# Antibody substitutions against a Planctomycetia EF-hand domain-containing protein

A glutamate stands in the middle of the helical site on this target, an EF-hand domain-containing protein from Planctomycetia, with hydrophobic side chains on either side. The binder is an antibody Fv. All structures and effects on binding here are a model's predictions, presumably reasonable but never measured.

Target: MTTLAAPTTWVESIGALRLPSRSDRRLRELMDRNNEGRLSPDEREELESLVELSESMSLVRAEALRLLGRSPQ

Starting Fv: VH: EVQLVESGGGLVQPGGSLRLSCAASGFTFDSYYMHWVRQAPGKGLEWLGEIDTEDGSTDYADSVKGRFTISADTSKNTAYLQMNSLRAEDTAVYYCARNNGEFPLRYFAYWGQGTLVTVSS VL: DIQMTQSPSSLSASVGDRVTITCRASQDVDSLLAWYQQKPGKAPKLLIYSPGILASGVPSRFSGSGSGTDFTLTISSLQPEDFATYYCQQYISLPLTFGQGTKVEIK

This is the structural model for those sequences.
């Protein structure tokens, strides 16, 4: 069991992590193509990679926000 | 190509034990978490636990913690659910499932067919 | 633990109807929500994840939306093969939890 002390501002910056705007736009384009049945096999691989990255960031962000909202005083 | 096959279900008396197997193929077994999910007759889905097949670490739902043990044998590409101190409410179809992608995102595109466990005197 | 509550528990509908199922989480699950379809005697089938991305092979009449605590699954024009039970599942934290299910029946 290992924990680290971190400044609140660092945890806040993790809580603000987002995909860069070009990556986010590409993800949205691929999602739309997928849901309209227009996704090529190469685009499927790209979509899955961007989703994995985006959702991994979401998990890390969720933990940061939990710590900020649930830290004892 | 990804295939999960459960086995080992059957009829068992209350207080008994049973070991279920989940044989996996079509993917790199030690790159994924394996999960067990059950469904009592006519009821919804209940997550039971997971194992990180790389390091053997596990997590369990409170309803089975202390009674059920998840393990894996990477040389056989097989996960196991050891069920002890079985109760009637453990009667269910037991599924194994794999998380999606190599990062452990815990939704399941791949499920086995299920194996029925009946706990009855 | 994050409780997932589906509404309605069951519904009756006709082929061609638009069907909406809601899923409410007791805590913020961000976008980390999946939907499954299950037919009797079969394993659940992944329909949607993240929460608006269709899984491979899922018809475009299915759509998912929402974020945070409130999510919806919509079938734009119900087909005979869509009569099944639908489950939502959060995957933000352990224990993983499912909604209680919504059974969609023929009217």
């Amino acid at each position: 069991m290992t924990t680290l002390a971190a400044p609140t501002t660092w945890v806040e910056s993790i809580g603000a992590l987002r995909l860069p705007s070009r990556s986010d736009r590409r993800l949205r384009e691929l999602m739309d193509r997928n849901n309209e049945g227009r996704l090529s096999p190469d685009e499927r691989e790209e979509l899955e990679s961007l989703v994995e990255l985006s959702e991994s960031m979401s998990l890390v962000r969720a933990e940061a926000l939990r710590l900020l909202g649930r830290s004892p005083q | 190509e990804v295939q999960l096959v459960e086995s080992g279900g059957g009829l068992v008396q209350p207080g008994g034990s049973l070991r279920l197997s989940c044989a996996a193929s079509g993917f790199t077994f030690d790159s994924y978490y394996m999960h067990w999910v059950r469904q009592a007759p006519g009821k919804g889905l209940e997550w039971l636990g997971e194992i990180d097949t790389e390091d053997g670490s596990t997590d369990y739902a409170d309803s089975v913690k202390g009674r059920f043990t998840i393990s894996a044998d990477t040389s056989k590409n097989t996960a196991y659910l050891q069920m002890n101190s079985l109760r009637a409410e453990d009667t269910a179809v037991y599924y194994c499932a794999r998380n999606n992608g190599e990062f452990p995102l815990r939704y399941f595109a791949y499920w086995g067919q299920g194996t029925l466990v009946t706990v009855s005197s | 633990d994050i409780q997932m509550t589906q509404s309605p528990s069951s519904l009756s509908a006709s082929v061609g109807d638009r069907v909406t199922i809601t899923c409410r989480a007791s805590q913020d699950v961000d976008s980390l929500l999946a939907w499954y379809q299950q037919k009797p005697g079969k394993a659940p089938k992944l329909l949607i994840y993240s929460p608006g991305i269709l899984a491979s092979g899922v018809p475009s009449r299915f759509s998912g939306s929402g974020s945070g605590t409130d999510f919806t699954l919509t079938i734009s024009s119900l087909q005979p093969e869509d009569f099944a039970t639908y489950y939502c599942q959060q995957y933000i934290s352990l224990p993983l939890t499912f909604g209680q299910g919504t059974k969609v029946e023929i009217k």

Numbering runs sequentially along each chain. Antibody residues are marked heavy or light, and the central glutamate is the target's Glu55. Each variant is built on and compared with the current lead, initially the starting Fv.

## Glycine in place of heavy Glu102, serine in place of heavy Phe103

In CDR-H3, heavy Glu102 grazes the target's Glu52. Heavy Phe103 lies against target Glu52, Ser56 and Leu59, and its backbone hydrogen-bonds to Glu52. The modelled interaction is essentially unchanged, so the lead stays. Both new residues only brush Glu52, suggesting that the ring is dispensable or that removing an acid offsets its loss.

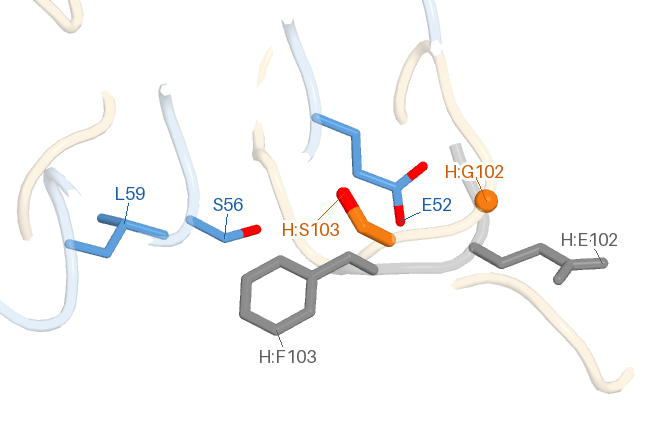
Heavy Glu102 to glycine and Phe103 to serine near Glu52, Ser56 and Leu59, with old side chains gray, new ones orange and target residues blue. In every panel, a dashed line is a polar contact in that particular model; the description keeps to bonds found in a majority of the models.

## Alanine in place of light Gly52, isoleucine in place of light Leu54

These CDR-L2 residues make backbone hydrogen bonds to the target's Asn35, and light Leu54 also bonds to Asn34. Predicted binding holds level, and neither substitution is kept. The bonds survive, as main-chain contacts often do after modest side-chain changes.

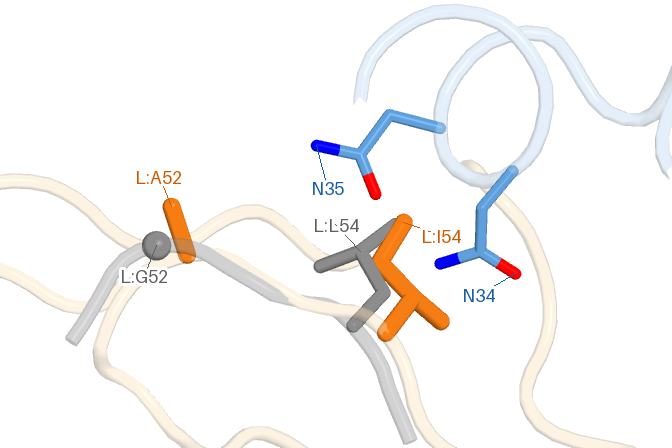
Light Gly52 to alanine and Leu54 to isoleucine, beside target Asn34 and Asn35.

## Arginine in place of heavy Phe103, serine in place of heavy Leu105

Heavy Phe103 covers target Glu52, Ser56 and Leu59, while heavy Leu105 rests against Glu52 and Glu55. The modelled interaction gets stronger, making this the current lead. Heavy Ser105 hydrogen-bonds to Glu55, heavy Arg103 finds no stable partner, and heavy Pro104 settles onto Ser56 and Leu59. A hydroxyl plausibly suits the carboxylate, though neither substitution is isolated.

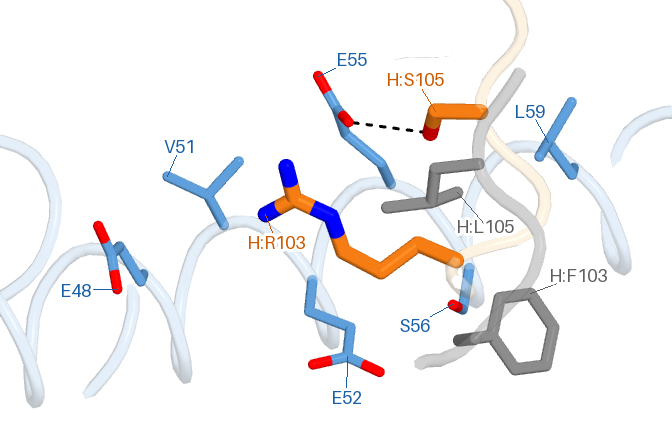
Heavy Phe103 to arginine and Leu105 to serine, near target Glu52, Glu55, Ser56 and Leu59.

## Valine in place of heavy Ser105, phenylalanine in place of light Leu32

Heavy Ser105 bonds to the target's Glu55, and light Leu32, in CDR-L1, sits against Glu55, Ser58 and Leu59. The modelled interaction becomes much weaker, and the variant is dropped. It cannot be placed reliably on the target, so crowding by the ring and loss of the hydroxyl remain guesses.

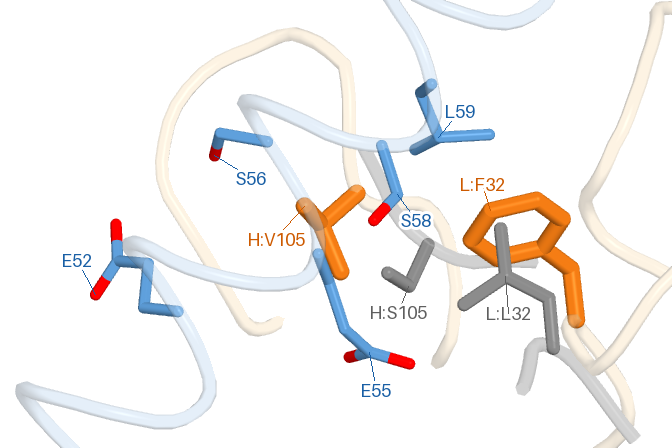
Heavy Ser105 to valine and light Leu32 to phenylalanine, with target Glu55, Ser58 and Leu59.

## Serines in place of light Gly52 and Ile53

Light Gly52 bonds through its backbone to target Asn35, and light Ile53 contacts Met31 and Val51. Predicted binding weakens sharply, leaving the lead as it is. No trustworthy binding arrangement emerges. Since position 52 has tolerated alanine, I suspect the loss of isoleucine's hydrophobic contact.

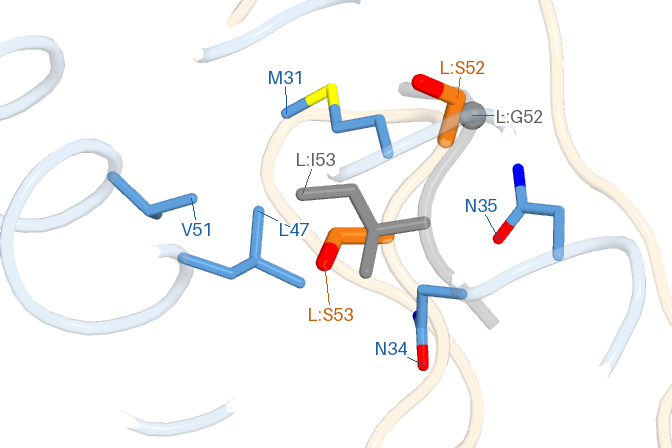
Light Gly52 and Ile53 to serine, near target Met31, Asn35 and Val51.

## Methionine in place of heavy Arg103, asparagine in place of light Tyr49

Heavy Arg103 has no regular partner, and light Tyr49, a framework residue, skims target Val51 and Glu55. This pair weakens the modelled interaction and is set aside. Light Asn49 hydrogen-bonds to Glu55, but heavy Met103 makes only glancing contact and heavy Pro104 leaves Ser56 and Leu59. The new bond apparently cannot make up for the losses.

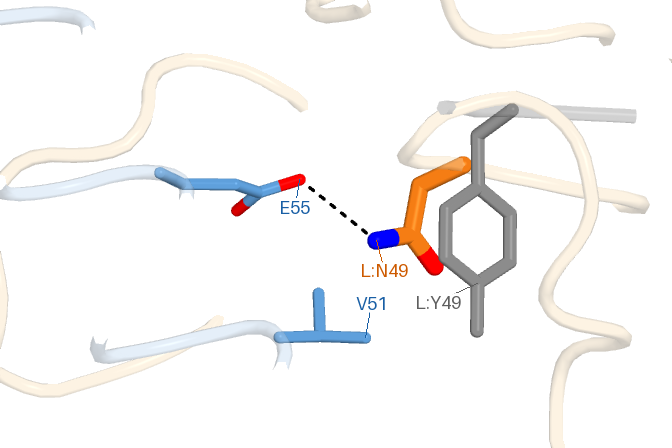
Light Tyr49 to asparagine, with target Val51 and Glu55.

## Threonine in place of heavy Gly101, arginine in place of heavy Tyr107

Within CDR-H3, heavy Gly101 makes no lasting contact and heavy Tyr107 just reaches the target's Glu55. The result is a stronger modelled interaction, and both substitutions enter the current lead. Heavy Arg107 forms a salt bridge with Glu55, while heavy Thr101 stays off the target. Charge pairing is the likely reason, though threonine could influence loop shape.

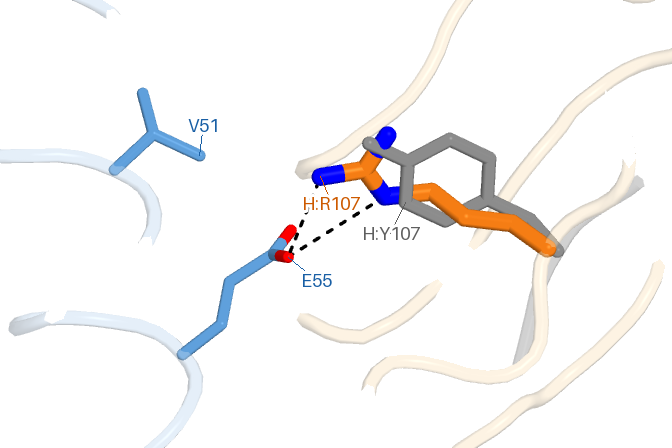
Heavy Tyr107 to arginine, with target Val51 and Glu55.

## Proline in place of heavy Thr53, isoleucine in place of heavy Ser105

Heavy Thr53, in CDR-H2, does not engage the target, whereas heavy Ser105 bonds to its Glu55. Little changes in the modelled interaction, and the lead stands. The proline makes no steady contact, heavy Ile105 leans on Glu52 and Glu55, and light Ser50 loses its bond to Glu55. New packing, including heavy Thr101 against Glu52, may compensate for the missing hydrogen bonds.

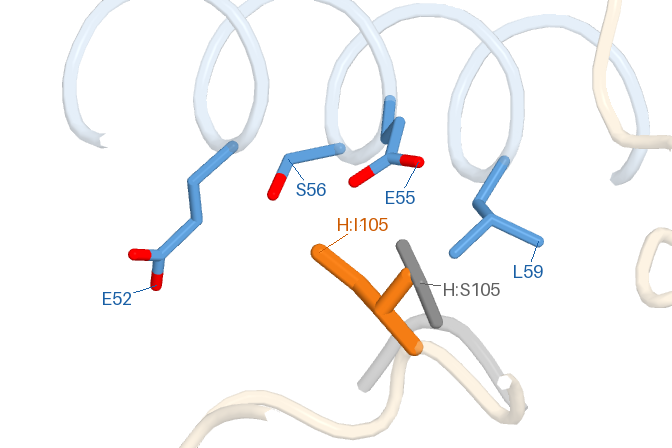
Heavy Ser105 to isoleucine, near target Glu52 and Glu55.

## Serine in place of heavy Arg103, glutamate in place of light Tyr91

In the current lead, heavy Arg103 lies against target Glu52. Light Tyr91, in CDR-L3, both touches and hydrogen-bonds to Glu55. The modelled interaction gets weaker, so these are discarded. Heavy Ser103 loses contact, and light Glu91 puts a negative charge beside Glu55. Repulsion is the likelier cause, given the earlier tolerance of serine at heavy 103.

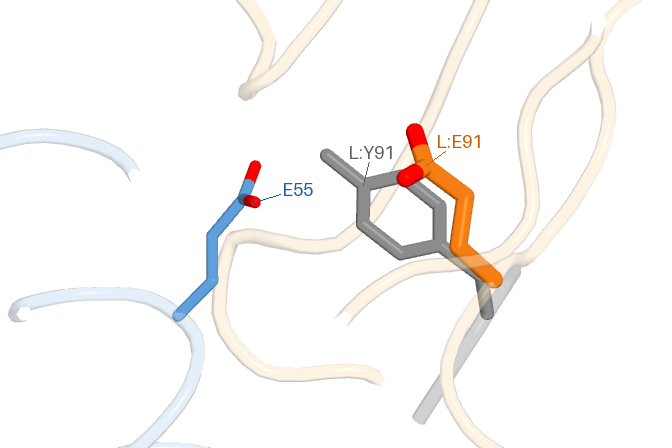
Light Tyr91 to glutamate, beside target Glu55.

## Aspartate in place of heavy Glu54, valine in place of light Ile53

Heavy Glu54, in CDR-H2, has no steady target partner, while light Ile53 spans the target's Met31 and Val51. Predicted binding stays about the same, as does the lead. Light Val53 retains Met31, light Tyr49 takes up Val51, and heavy Arg103 forms a salt bridge with Glu52. A smaller hydrophobic residue seems adequate here.

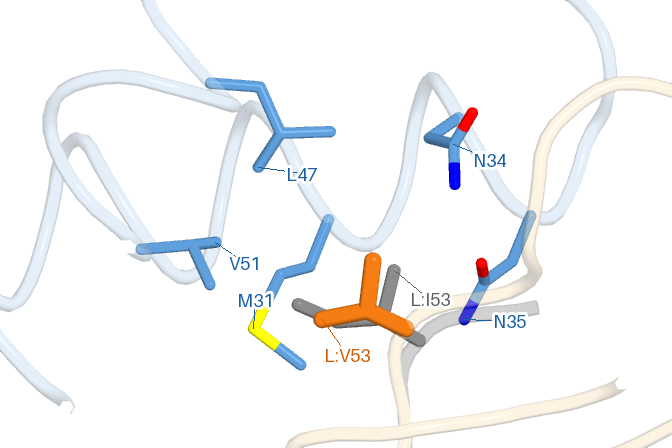
Light Ile53 to valine, near target Met31 and Val51.

## Tyrosine in place of light Ser31, asparagine in place of light Leu32

Light Ser31 brushes target Ser58, and light Leu32 nestles against Glu55, Ser58 and Leu59. A much weaker modelled interaction rules this variant out. Light Tyr31 gains a hydrogen bond to the target's Arg28, but light Asn32 hardly reaches leucine's former partners. Losing that nonpolar fit probably outweighs the bond.

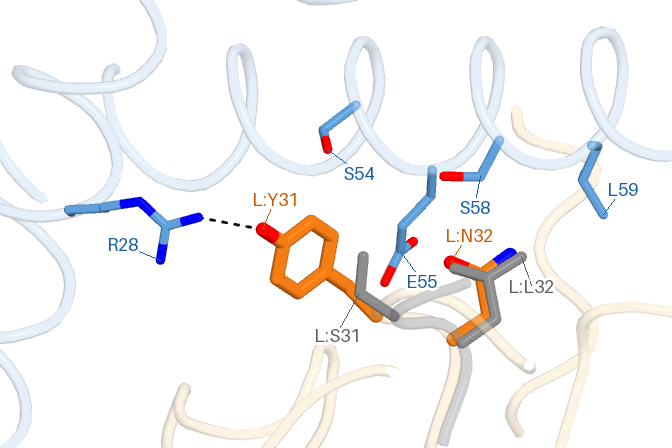
Light Ser31 to tyrosine and Leu32 to asparagine, with target Arg28, Glu55, Ser58 and Leu59.

## Arginines in place of light Leu32 and Tyr91

Both original residues touch the target's Glu55, the tyrosine also through a hydrogen bond. The modelled interaction weakens greatly, and neither is replaced in the lead. Each arginine forms a salt bridge with Glu55, yet heavy Ser105 loses its bond there and light Ile53 leaves Val51. With heavy Arg107 already present, the extra long, positive side chains may crowd and repel one another.

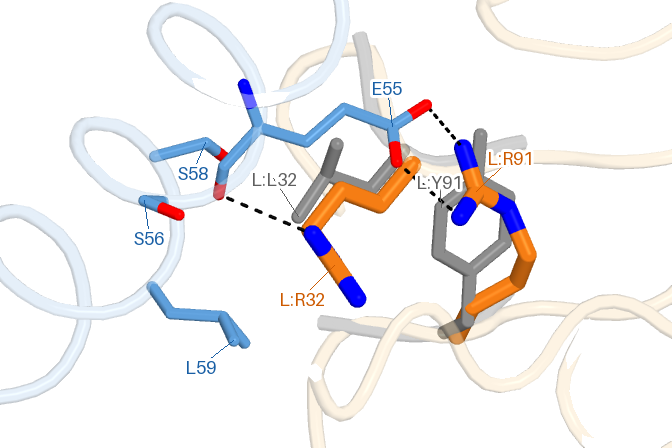
Light Leu32 and Tyr91 to arginine, with target Glu55, Ser58 and Leu59.

## Leucine in place of heavy Ser105, tyrosine in place of heavy Arg107

These substitutions restore starting residues where the lead has a hydrogen bond and a salt bridge to target Glu55. Predicted binding is far weaker, and the lead is retained. Heavy Leu105 rests on Glu52 and Glu55, while heavy Tyr107 only grazes Glu55. Because isoleucine is tolerated at 105, the lost arginine is the main suspect.

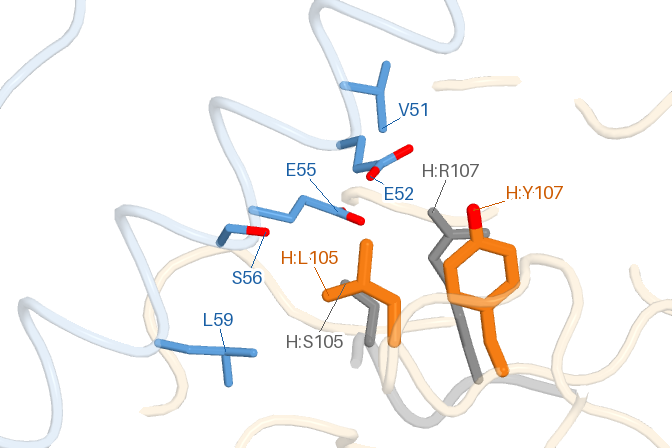
Heavy Ser105 to leucine and Arg107 to tyrosine, near target Glu52 and Glu55.

## Glycine in place of heavy Arg107, aspartate in place of light Ser31

Heavy Arg107 pairs with the target's Glu55, and light Ser31 skims Ser58. The modelled interaction gets much weaker, so the pair is left behind. Light Asp31 hydrogen-bonds to Ser58, but heavy Gly107 contacts nothing consistently. This again implicates the salt bridge, although another acid near an acidic surface could contribute.

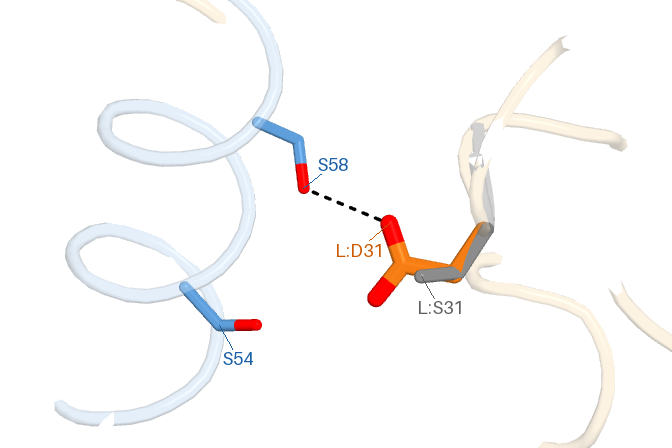
Light Ser31 to aspartate, with target Ser54 and Ser58.

## Leucine in place of light Asp30, aspartate in place of light Tyr49

Light Asp30, in CDR-L1, forms a salt bridge with target Arg61 and a hydrogen bond with Ser58. Light Tyr49 lightly touches Val51 and Glu55. Modelled binding is markedly weaker, and neither substitution carries forward. The variant's position on the target is too uncertain to interpret, but removing a charge pair and adding an acid near Glu55 could both hurt.

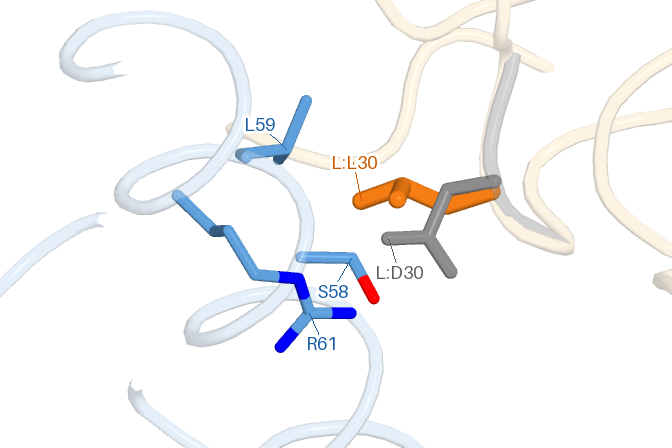
Light Asp30 to leucine, laid onto the earlier design's pose, with target Ser58, Leu59 and Arg61.

## Tyrosines in place of light Asp30 and Ile53

Light Asp30 holds the target's Ser58 and Arg61, while light Ile53 covers Met31 and Val51. The modelled interaction comes out weaker, and the lead is unchanged. Light Tyr30 lies against target Ser58, Arg61 and Pro72, and light Tyr53 against Met31, Asn34 and Leu47. The wider contact apparently does not repay the lost salt bridge and light Ser50's lost bond to Glu55.

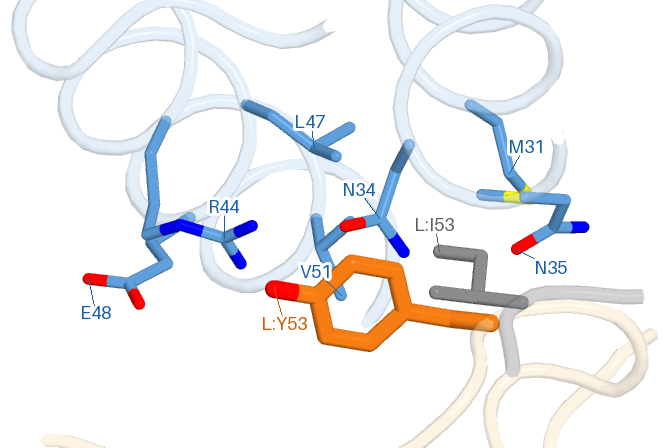
Light Ile53 to tyrosine, near target Met31, Asn34, Leu47 and Val51.

## The resulting design and the target's preferences

The best design carries heavy Thr101, Arg103, Ser105 and Arg107, with the light chain unchanged. Its modelled interaction is much stronger than the starting Fv's, though the predicted interface is only moderately confident.

Final Fv: VH: EVQLVESGGGLVQPGGSLRLSCAASGFTFDSYYMHWVRQAPGKGLEWLGEIDTEDGSTDYADSVKGRFTISADTSKNTAYLQMNSLRAEDTAVYYCARNNTERPSRRFAYWGQGTLVTVSS VL: DIQMTQSPSSLSASVGDRVTITCRASQDVDSLLAWYQQKPGKAPKLLIYSPGILASGVPSRFSGSGSGTDFTLTISSLQPEDFATYYCQQYISLPLTFGQGTKVEIK

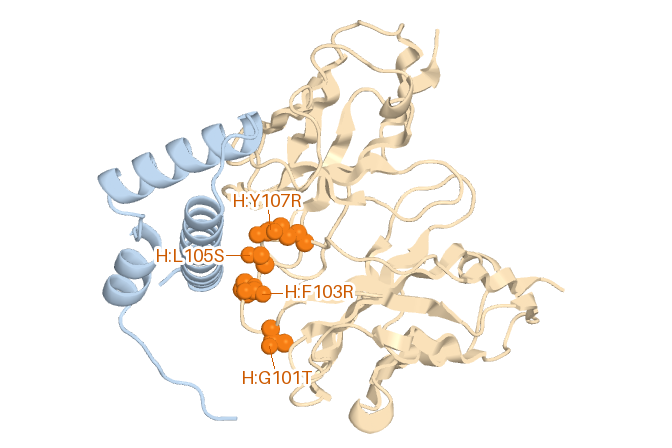
The final complex, with the target pale blue, the binder pale orange and side chains that differ from the start as orange spheres.

Although paired substitutions make individual credit tentative, the predictions favor meeting the target's Glu55 with arginine at heavy 107 and hydroxyls from light Tyr91, light Ser50 and heavy Ser105, where isoleucine also serves. On one side, they favor light Leu32 and heavy Pro104 against target Leu59, with light Asp30 facing Arg61. On the other, they favor isoleucine or valine at light 53 against target Met31, and the CDR-L2 backbone bonded to Asn34 and Asn35.

They argue against acids beside Glu55, additional arginines crowded around it, polar or aromatic replacements for light Leu32, and trading an established salt bridge or hydrophobic fit for a peripheral hydrogen bond.